The target was a bacterial DUF177 domain-containing protein, and the starting design was an 82-residue minibinder.

Target sequence: MKLQIDRIINEEKIEIDEVIDFSNVSMPVKIVEPVKIHLNFENLGKREVRVSGEILATLRLTCVVCLEEFDEKLKIEVDETYIPETFIENRKEERPIEELSEFTYKGSYLDTFEIVRDNILEFIPPYPKCPKCASKTEEI

Starting binder sequence: DPELDRRLKELLEREADKFFRMIDRYPTLEDKLRAYNRMERLVERVERYARRNGASPEMLEYIEALKEKLEERREEVLRAYQ

Backbone model:
């Protein structure tokens, strides 16, 4: 699942529309069905790449209120910019503060699997509530 | 420049909060170390920006404290896997 930077630059835009099996991937929660992704990798110039699109994942969670398992479907929107690490280190001109937190890469490729996994990890709810318990909280 | 300090602190607090929330979710040592590397590089970028743009001594002390905290936490992770 390694997408070469030079390929993205030459093609200007690469679209990935895939289904990824997480059954053998170590995760803090169970991924109950294959993950569907639709991602675009766009050349921004200066070897910078925009990664945008969506990830559809279904997580098996444990409700913090009633302690029962439930499945939650997530639609995760991705919009990330990847900048070469060496380019940042050697730059004499300042970047805006907003760009200081952009993602970076060191090699010649982006790892699509790592991007997808990291986004899923970020969106795991810290205090999951099943639909029944969530509706009681809204009342209160 | 108090506006500079405010913006840098806001960025670092947001990113550090996200990092410390996420670090326990990474399932392997390799994943955790990769996350530490990314966060340390971010802090170094912010430090360079802060120094070039005249951030206060208090802001620079905050950055240094965060670097020390990250190094200490990385060592704890490495020890746990030995």
């Amino acid at each position: 699942m390694k997408l070469q930077i030079d390929r993205i630059i030459n093609e200007e835009k690469i679209e990935i529309d895939e289904v990824i099996d997480f059954s053998n991937v170590s995760m803090p929660v169970k991924i109950v069905e294959p993950v569907k992704i639709h991602l675009n990798f766009e050349n921004l110039g200066k070897r910078e790449v925009r990664v945008s699109g969506e990830i559809l994942a279904t997580l098996r969670l444990t409700c913090v209120v009633c302690l029962e398992e439930f499945d939650e479907k997530l639609k995760i929107e991705v919009d990330e910019t990847y900048i070469p690490e060496t380019f940042i280190e050697n730059r004499k001109e300042e970047r805006p503060i907003e760009e200081l937190s952009e993602f970076t890469y060191k090699g010649s490729y982006l790892d699509t699997f790592e991007i997808v996994r990291d986004n899923i990890l970020e969106f795991i709810p810290p205090y999951p509530k099943c639909p029944k318990c969530a509706s009681k909280t809204e009342e209160i | 420049d108090p506006e500079l300090d405010r913006r840098l602190k806001e960025l670092l607090e947001r990113e550090a909060d996200k990092f410390f929330r996420m670090i326990d979710r990474y399932p392997t040592l390799e994943d955790k170390l990769r996350a530490y590397n990314r966060m340390e590089r971010l802090v170094e970028r912010v430090e360079r920006y802060a120094r070039r743009n005249g951030a206060s001594p208090e802001m620079l002390e905050y950055i240094e404290a965060l670097k020390e905290k990250l190094e200490e936490r990385r060592e704890e992770v490495l020890r746990a896997y030995q």

Every structure and binding outcome described here came from computation, not from measurement.

The binder met the target with two helices and the loop between them. At one end, binder R7, L8, L11, V46 and Y49 gathered around the target's hydrophobic I97 and L100, while binder R45 hydrogen-bonded to the target backbone nearby. At the other end, binder M22, R25 and Y26 lay against target L121, and binder D31, R34 and R38 formed salt bridges with target R117, E114 and D118, respectively.

## Variant 1: P27F and L42I

P27F, in the binder's loop, and L42I, in helix 2, together raised predicted affinity. Proline had touched only target S26, whereas phenylalanine also reached M27 and P28, plausibly giving that target loop a broader nonpolar partner. Binder I42 rested against target S101, as leucine had. Target D118 gained a hydrogen bond from binder Y26 and switched its salt bridge from binder R38 to R34. Neither edit was tested alone, and both were carried forward as the running best.

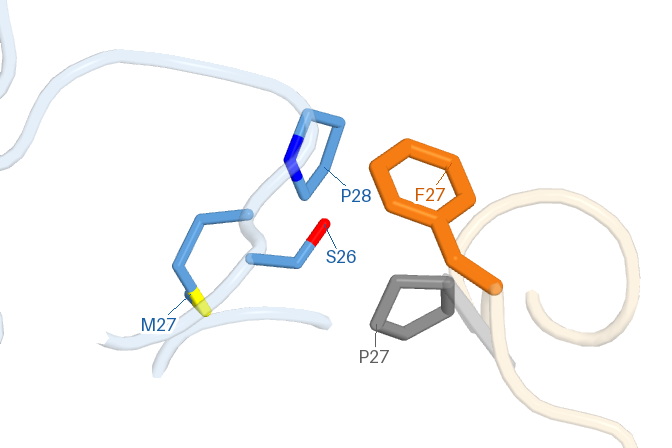
P27F beside target S26, M27 and P28, with the old side chain in gray, the new one in orange and target residues in blue. The close-ups each come from a single predicted structure, whose polar contacts are dashed; a bond that most other predictions lack is treated as absent in the text.

## Variant 2: K18E and N53L

With K18E in helix 1 and N53L in helix 2, binding was expected to fall far below the running best. Binder K18 had formed a salt bridge with target E122, and N53 had grazed target E94. The variant could not be placed reliably on the target. Setting one carboxylate against another at E122 was a likely cause, though the leucine may have contributed.

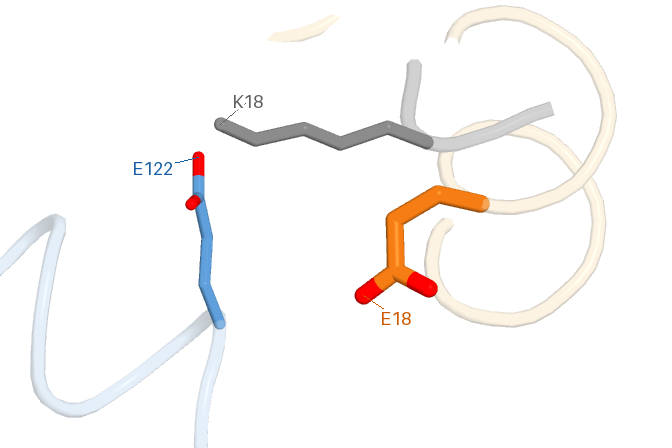
K18E near target E122.

## Variant 3: L11M and D31A

What L11M in helix 1 and D31A in helix 2 did was sharply reduce predicted binding. Binder L11 had nestled against target I97 and S101, and D31 had paired with target R117. No dependable bound structure emerged. Alanine cannot make that salt bridge, and flexible methionine may fit less snugly than leucine, but their effects could not be separated.

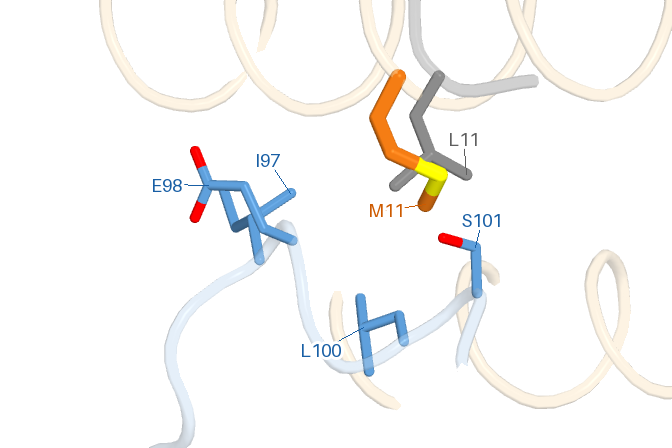
L11M with target I97, E98, L100 and S101.

## Variant 4: L4F

In the predictions, L4F, near the start of helix 1, appeared to compromise binding severely. The leucine had only brushed target I97, yet with phenylalanine the binder's placement became uncertain. So light a contact did not explain so large a loss.

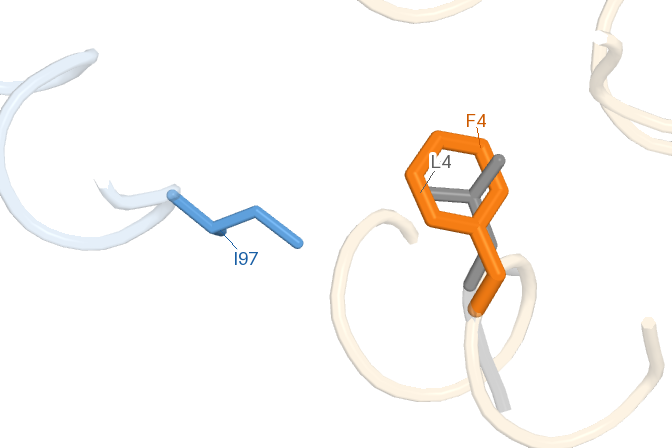
L4F near target I97.

## Variant 5: K18F

The K18F variant's affinity was estimated to be far lower than that of the running best. This helix 1 lysine had both leaned on target E122 and balanced its charge, and the variant had no convincing binding mode. Since a neutral ring also fared badly here, the positive charge itself seemed valuable.

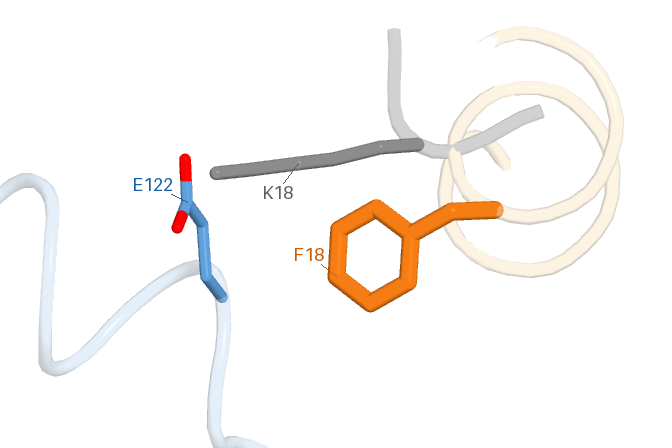
K18F near target E122.

## Variant 6: A35L

A35L, in helix 2, raised predicted affinity and was carried forward. Neither alanine nor leucine touched the target consistently. Elsewhere, binder R41 gained a hydrogen bond to target T104, R45 moved a backbone hydrogen bond from target E102 to E99 and approached the like-charged target R95, and binder R25 lost touch with target P28. The larger side chain may have improved packing within the binder, but the contacts offered no direct explanation.

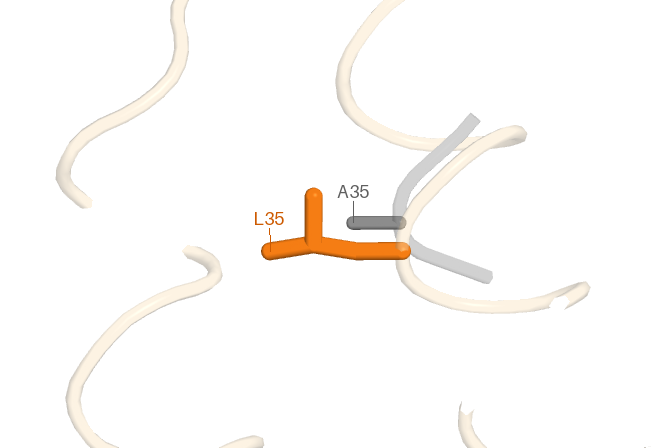
A35L, with no target residue close enough to be drawn.

## Variant 7: Y26N and V46L

With Y26N in the loop and V46L in helix 2, binding was expected to drop steeply relative to the running best. Binder Y26 had lain across target D118 and L121 while hydrogen-bonding to D118, and V46 had sat against target L100. The resulting complex was too uncertain to read. Asparagine lacks tyrosine's reach and broad face, and leucine may have crowded L100, so either edit could have been responsible.

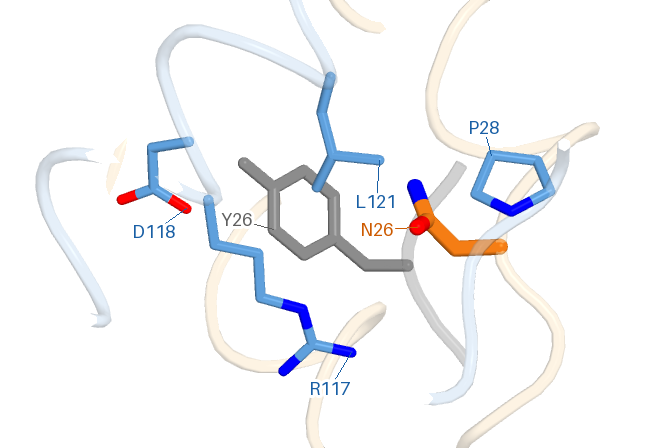
Y26N with target P28, R117, D118 and L121.

## Variant 8: R34F

R34F, in helix 2, greatly reduced predicted binding. The arginine had formed salt bridges with target E114 and D118, despite lying near the positive target R117. Phenylalanine merely skimmed D118. Binder R41 also lost its hydrogen bond to target T104, and R45 returned from target E99 to E102. The likeliest reading was that this acidic stretch of target helix needed a cation, which an aromatic ring could not supply.

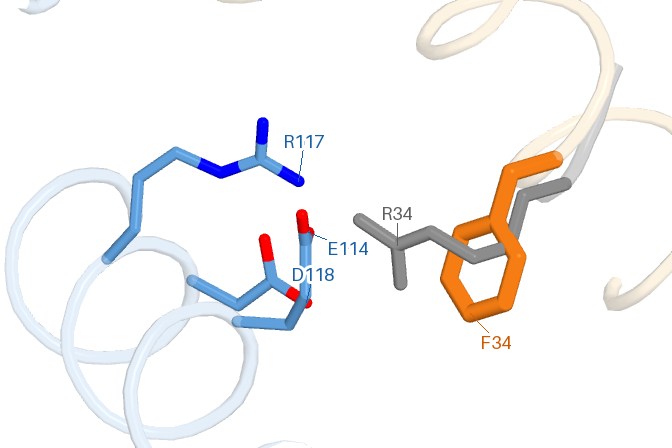
R34F with target E114, R117 and D118.

## Variant 9: R34A and R38L

In the modelling, R34A and R38L, both in helix 2, appeared to weaken binding drastically, and no trustworthy complex was found. The edits removed binder R34, the partner of target E114 and D118, along with R38, which had hydrogen-bonded to the backbone of target S101 and rested on F103. Neither replacement side chain can donate a hydrogen bond. The result agreed with R34F, but left the separate cost of R38L unknown.

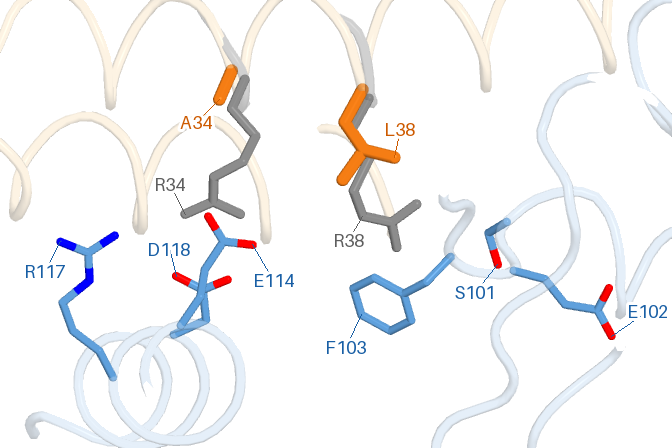
R38L and R34A, laid onto the earlier design's pose, with target S101, E102, F103, E114, R117 and D118.

## Variant 10: Y36V and R41S

With Y36V and R41S in helix 2, affinity was estimated to be higher than that of the running best, and both edits were kept. Binder position 36 made no lasting target contact before or after. Serine at 41 gave up arginine's salt bridge to target E85 and its hydrogen bond to T104. Meanwhile, binder R38 and R45 gained hydrogen bonds to the backbone of target E102, and R45 left target E99 and the like-charged R95. Those arginines may have settled better with less crowding, although neither edit could be credited individually.

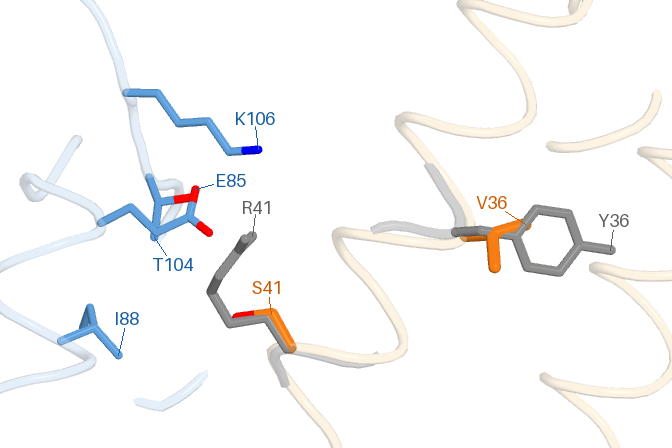
R41S and Y36V, with target E85, I88, T104 and K106.

## Variant 11: L8F

L8F, in helix 1, lowered predicted affinity. Leucine and phenylalanine both pressed against target I97, so the extra bulk bought no new partner. The contacts did not reveal the cause, though a rigid ring may have fitted this spot less comfortably.

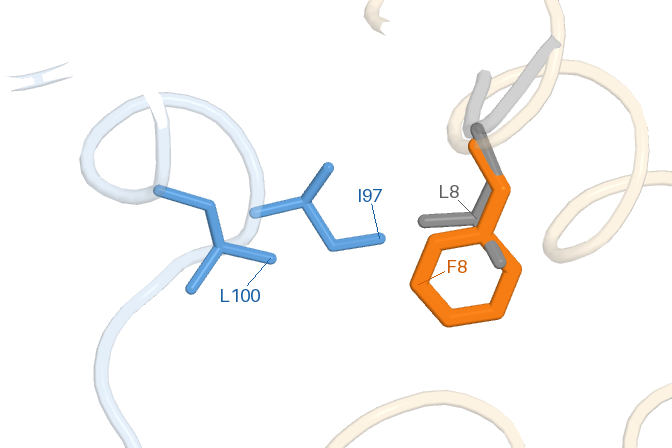
L8F with target I97 and L100.

## Variant 12: M22T

With M22T in helix 1, binding was expected to increase relative to the running best, and the edit was carried forward. Methionine had touched target L121 and E122. Threonine touched only E122, while binder R25 gained contact with target I124. A smaller, more polar residue may have suited the neighboring glutamate and left R25 more room.

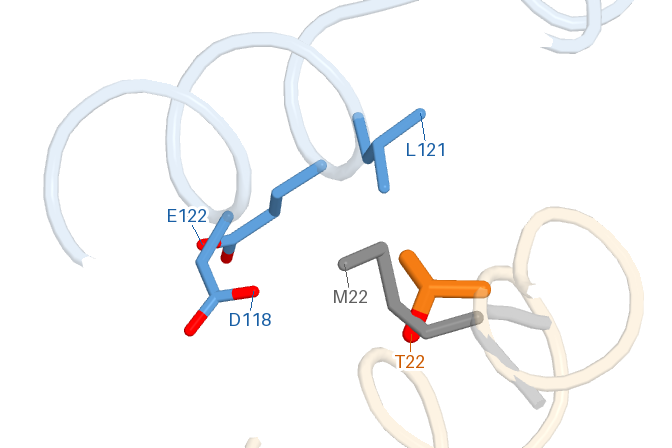
M22T with target D118, L121 and E122.

## Variant 13: R25Y and Y49W

R25Y in helix 1 and Y49W in helix 2 left predicted binding about where it was, and neither was adopted. Tyrosine at 25 preserved contact with target P28, L121 and I124, but lost arginine's hydrogen bonds to the backbone of L121 and I124. Tryptophan at 49 still covered target E94, I97 and L100, and added hydrogen bonds to E94 and the backbone of target R95. A loss and a gain may have cancelled, or both edits may have been nearly neutral.

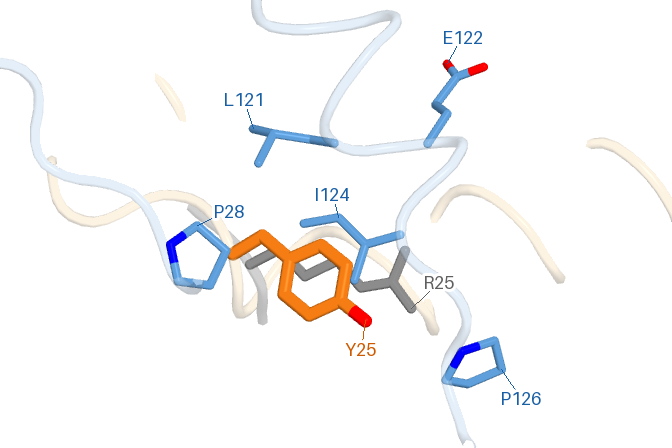
R25Y with target P28, L121, E122, I124 and P126.

## Variant 14: K18E

In the calculations, K18E on its own appeared to impair binding severely. The helix 1 glutamate stayed against target E122, so a salt bridge became an encounter between like charges. Binder E15 gained a hydrogen bond to target S101, while R38 lost its bond to the target E102 backbone. Together with variants 2 and 5, this pointed to a need for positive charge opposite E122.

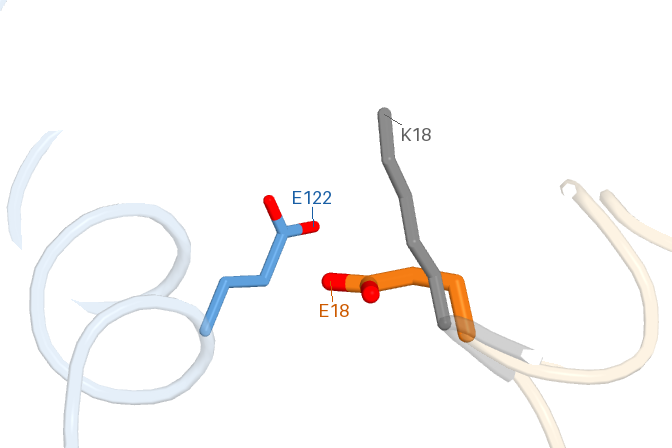
K18E beside target E122.

## Variant 15: E44K

The E44K variant's affinity was estimated to be close to that of the running best, which was retained. Neither side chain at this helix 2 position engaged the target steadily, probably explaining why a charge reversal mattered so little here.

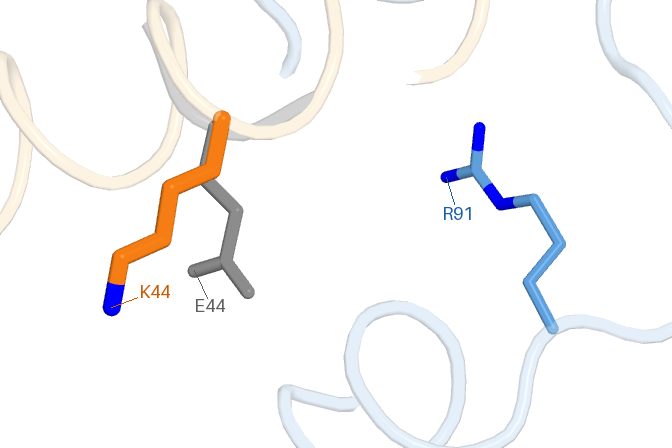
E44K with target R91.

## Variant 16: E15M and I42V

E15M in helix 1 and I42V in helix 2 lowered predicted affinity. Both positions stayed in contact with target S101, but binder R38 lost its hydrogen bond to the target E102 backbone. Methionine removed a polar group beside the serine and valine offered less bulk, so either could have loosened the fit.

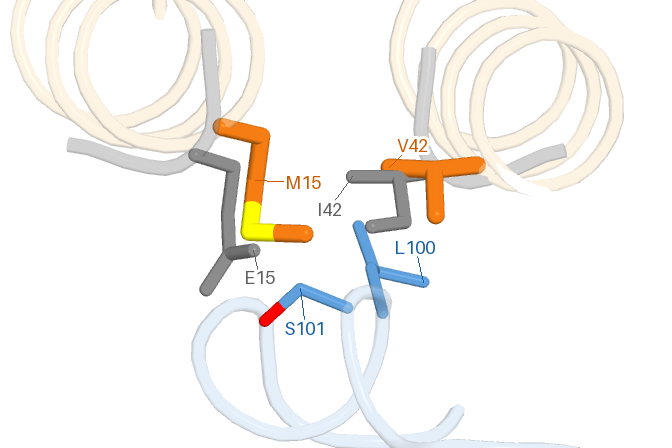
I42V and E15M with target L100 and S101.

## Variant 17: R25F and Y26S

With R25F in helix 1 and Y26S in the loop, binding was expected to fall well short of the running best, a large loss. Phenylalanine kept contact with target P28, L121 and I124 without arginine's backbone hydrogen bonds. Serine no longer held target D118 or L121 as tyrosine had. A similar ring at 25 had been tolerated in variant 13, so losing binder Y26 was the stronger suspect, although it was never changed alone.

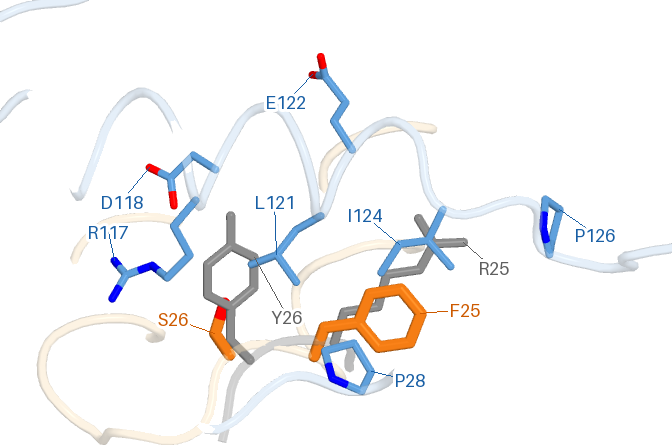
R25F and Y26S with target P28, R117, D118, L121, E122, I124 and P126.

## Variant 18: R48N and N53H

R48N and N53H, both in helix 2, left predicted binding essentially unchanged and were not kept. Asparagine at 48 withdrew from the target, losing arginine's hydrogen bond to the I88 backbone but also its proximity to the positive R91. Histidine at 53 maintained the hydrogen bond to target E94 and lay more closely against it. These effects may have balanced out.

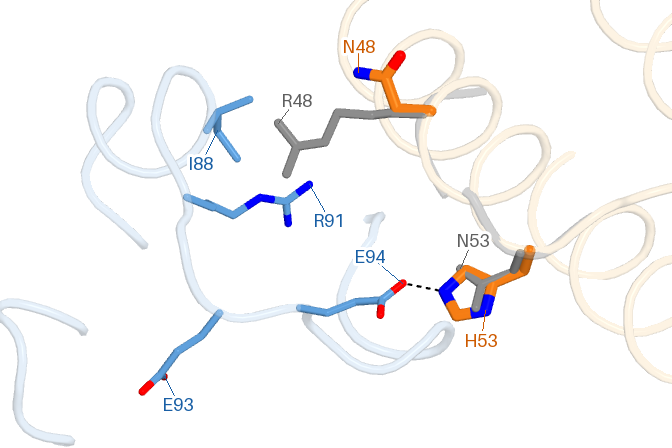
N53H and R48N with target I88, R91, E93 and E94.

## The final design

The best design overall was variant 12, carrying M22T, P27F, A35L, Y36V, R41S and L42I. It was predicted to bind far better than the starting design, with a confidently modelled interface.

Final binder sequence: DPELDRRLKELLEREADKFFRTIDRYFTLEDKLRLVNRMESIVERVERYARRNGASPEMLEYIEALKEKLEERREEVLRAYQ

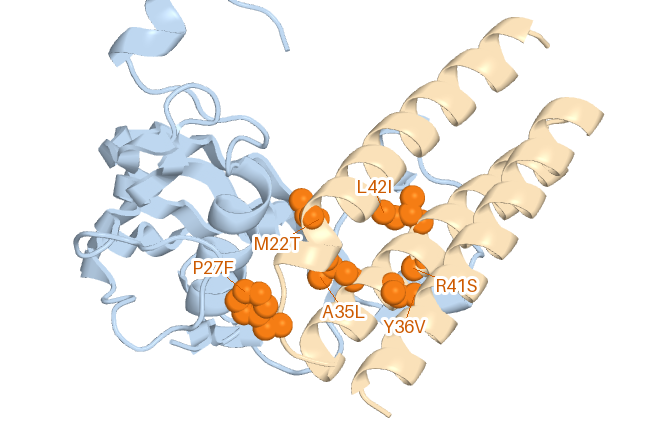
The whole final complex, with the target in pale blue, the binder in pale orange and side chains that differ from the start as orange spheres.

## What the predictions favored

The clearest preference was for positive charge facing the target's acidic helix: binder K18 opposite target E122, and binder R34 opposite target E114 and D118. Every variant replacing either was predicted to bind far worse. Evidence from paired edits also supported keeping binder Y26 against target D118 and L121, and more tentatively D31 against target R117. The best designs used binder R38 and R45 to hydrogen-bond to the target backbone from L100 to E102.

Around target I97 and L100, the predictions favored the existing aliphatic residues at binder positions 4, 8, 11 and 46, with an aromatic at 49, though 11, 46 and 49 were only changed in pairs. Phenylalanine at 4 or 8 is best avoided, whereas binder F27 against the target's S26 to P28 loop was part of an improvement.

More contact was not always favored. Smaller, polar residues at binder 22 and, alongside Y36V, at 41 accompanied predicted gains, as did leucine at 35, away from the target. Binder positions 44 and 48 appeared the most open to change, while the charges at 18 and 34 were the ones to preserve.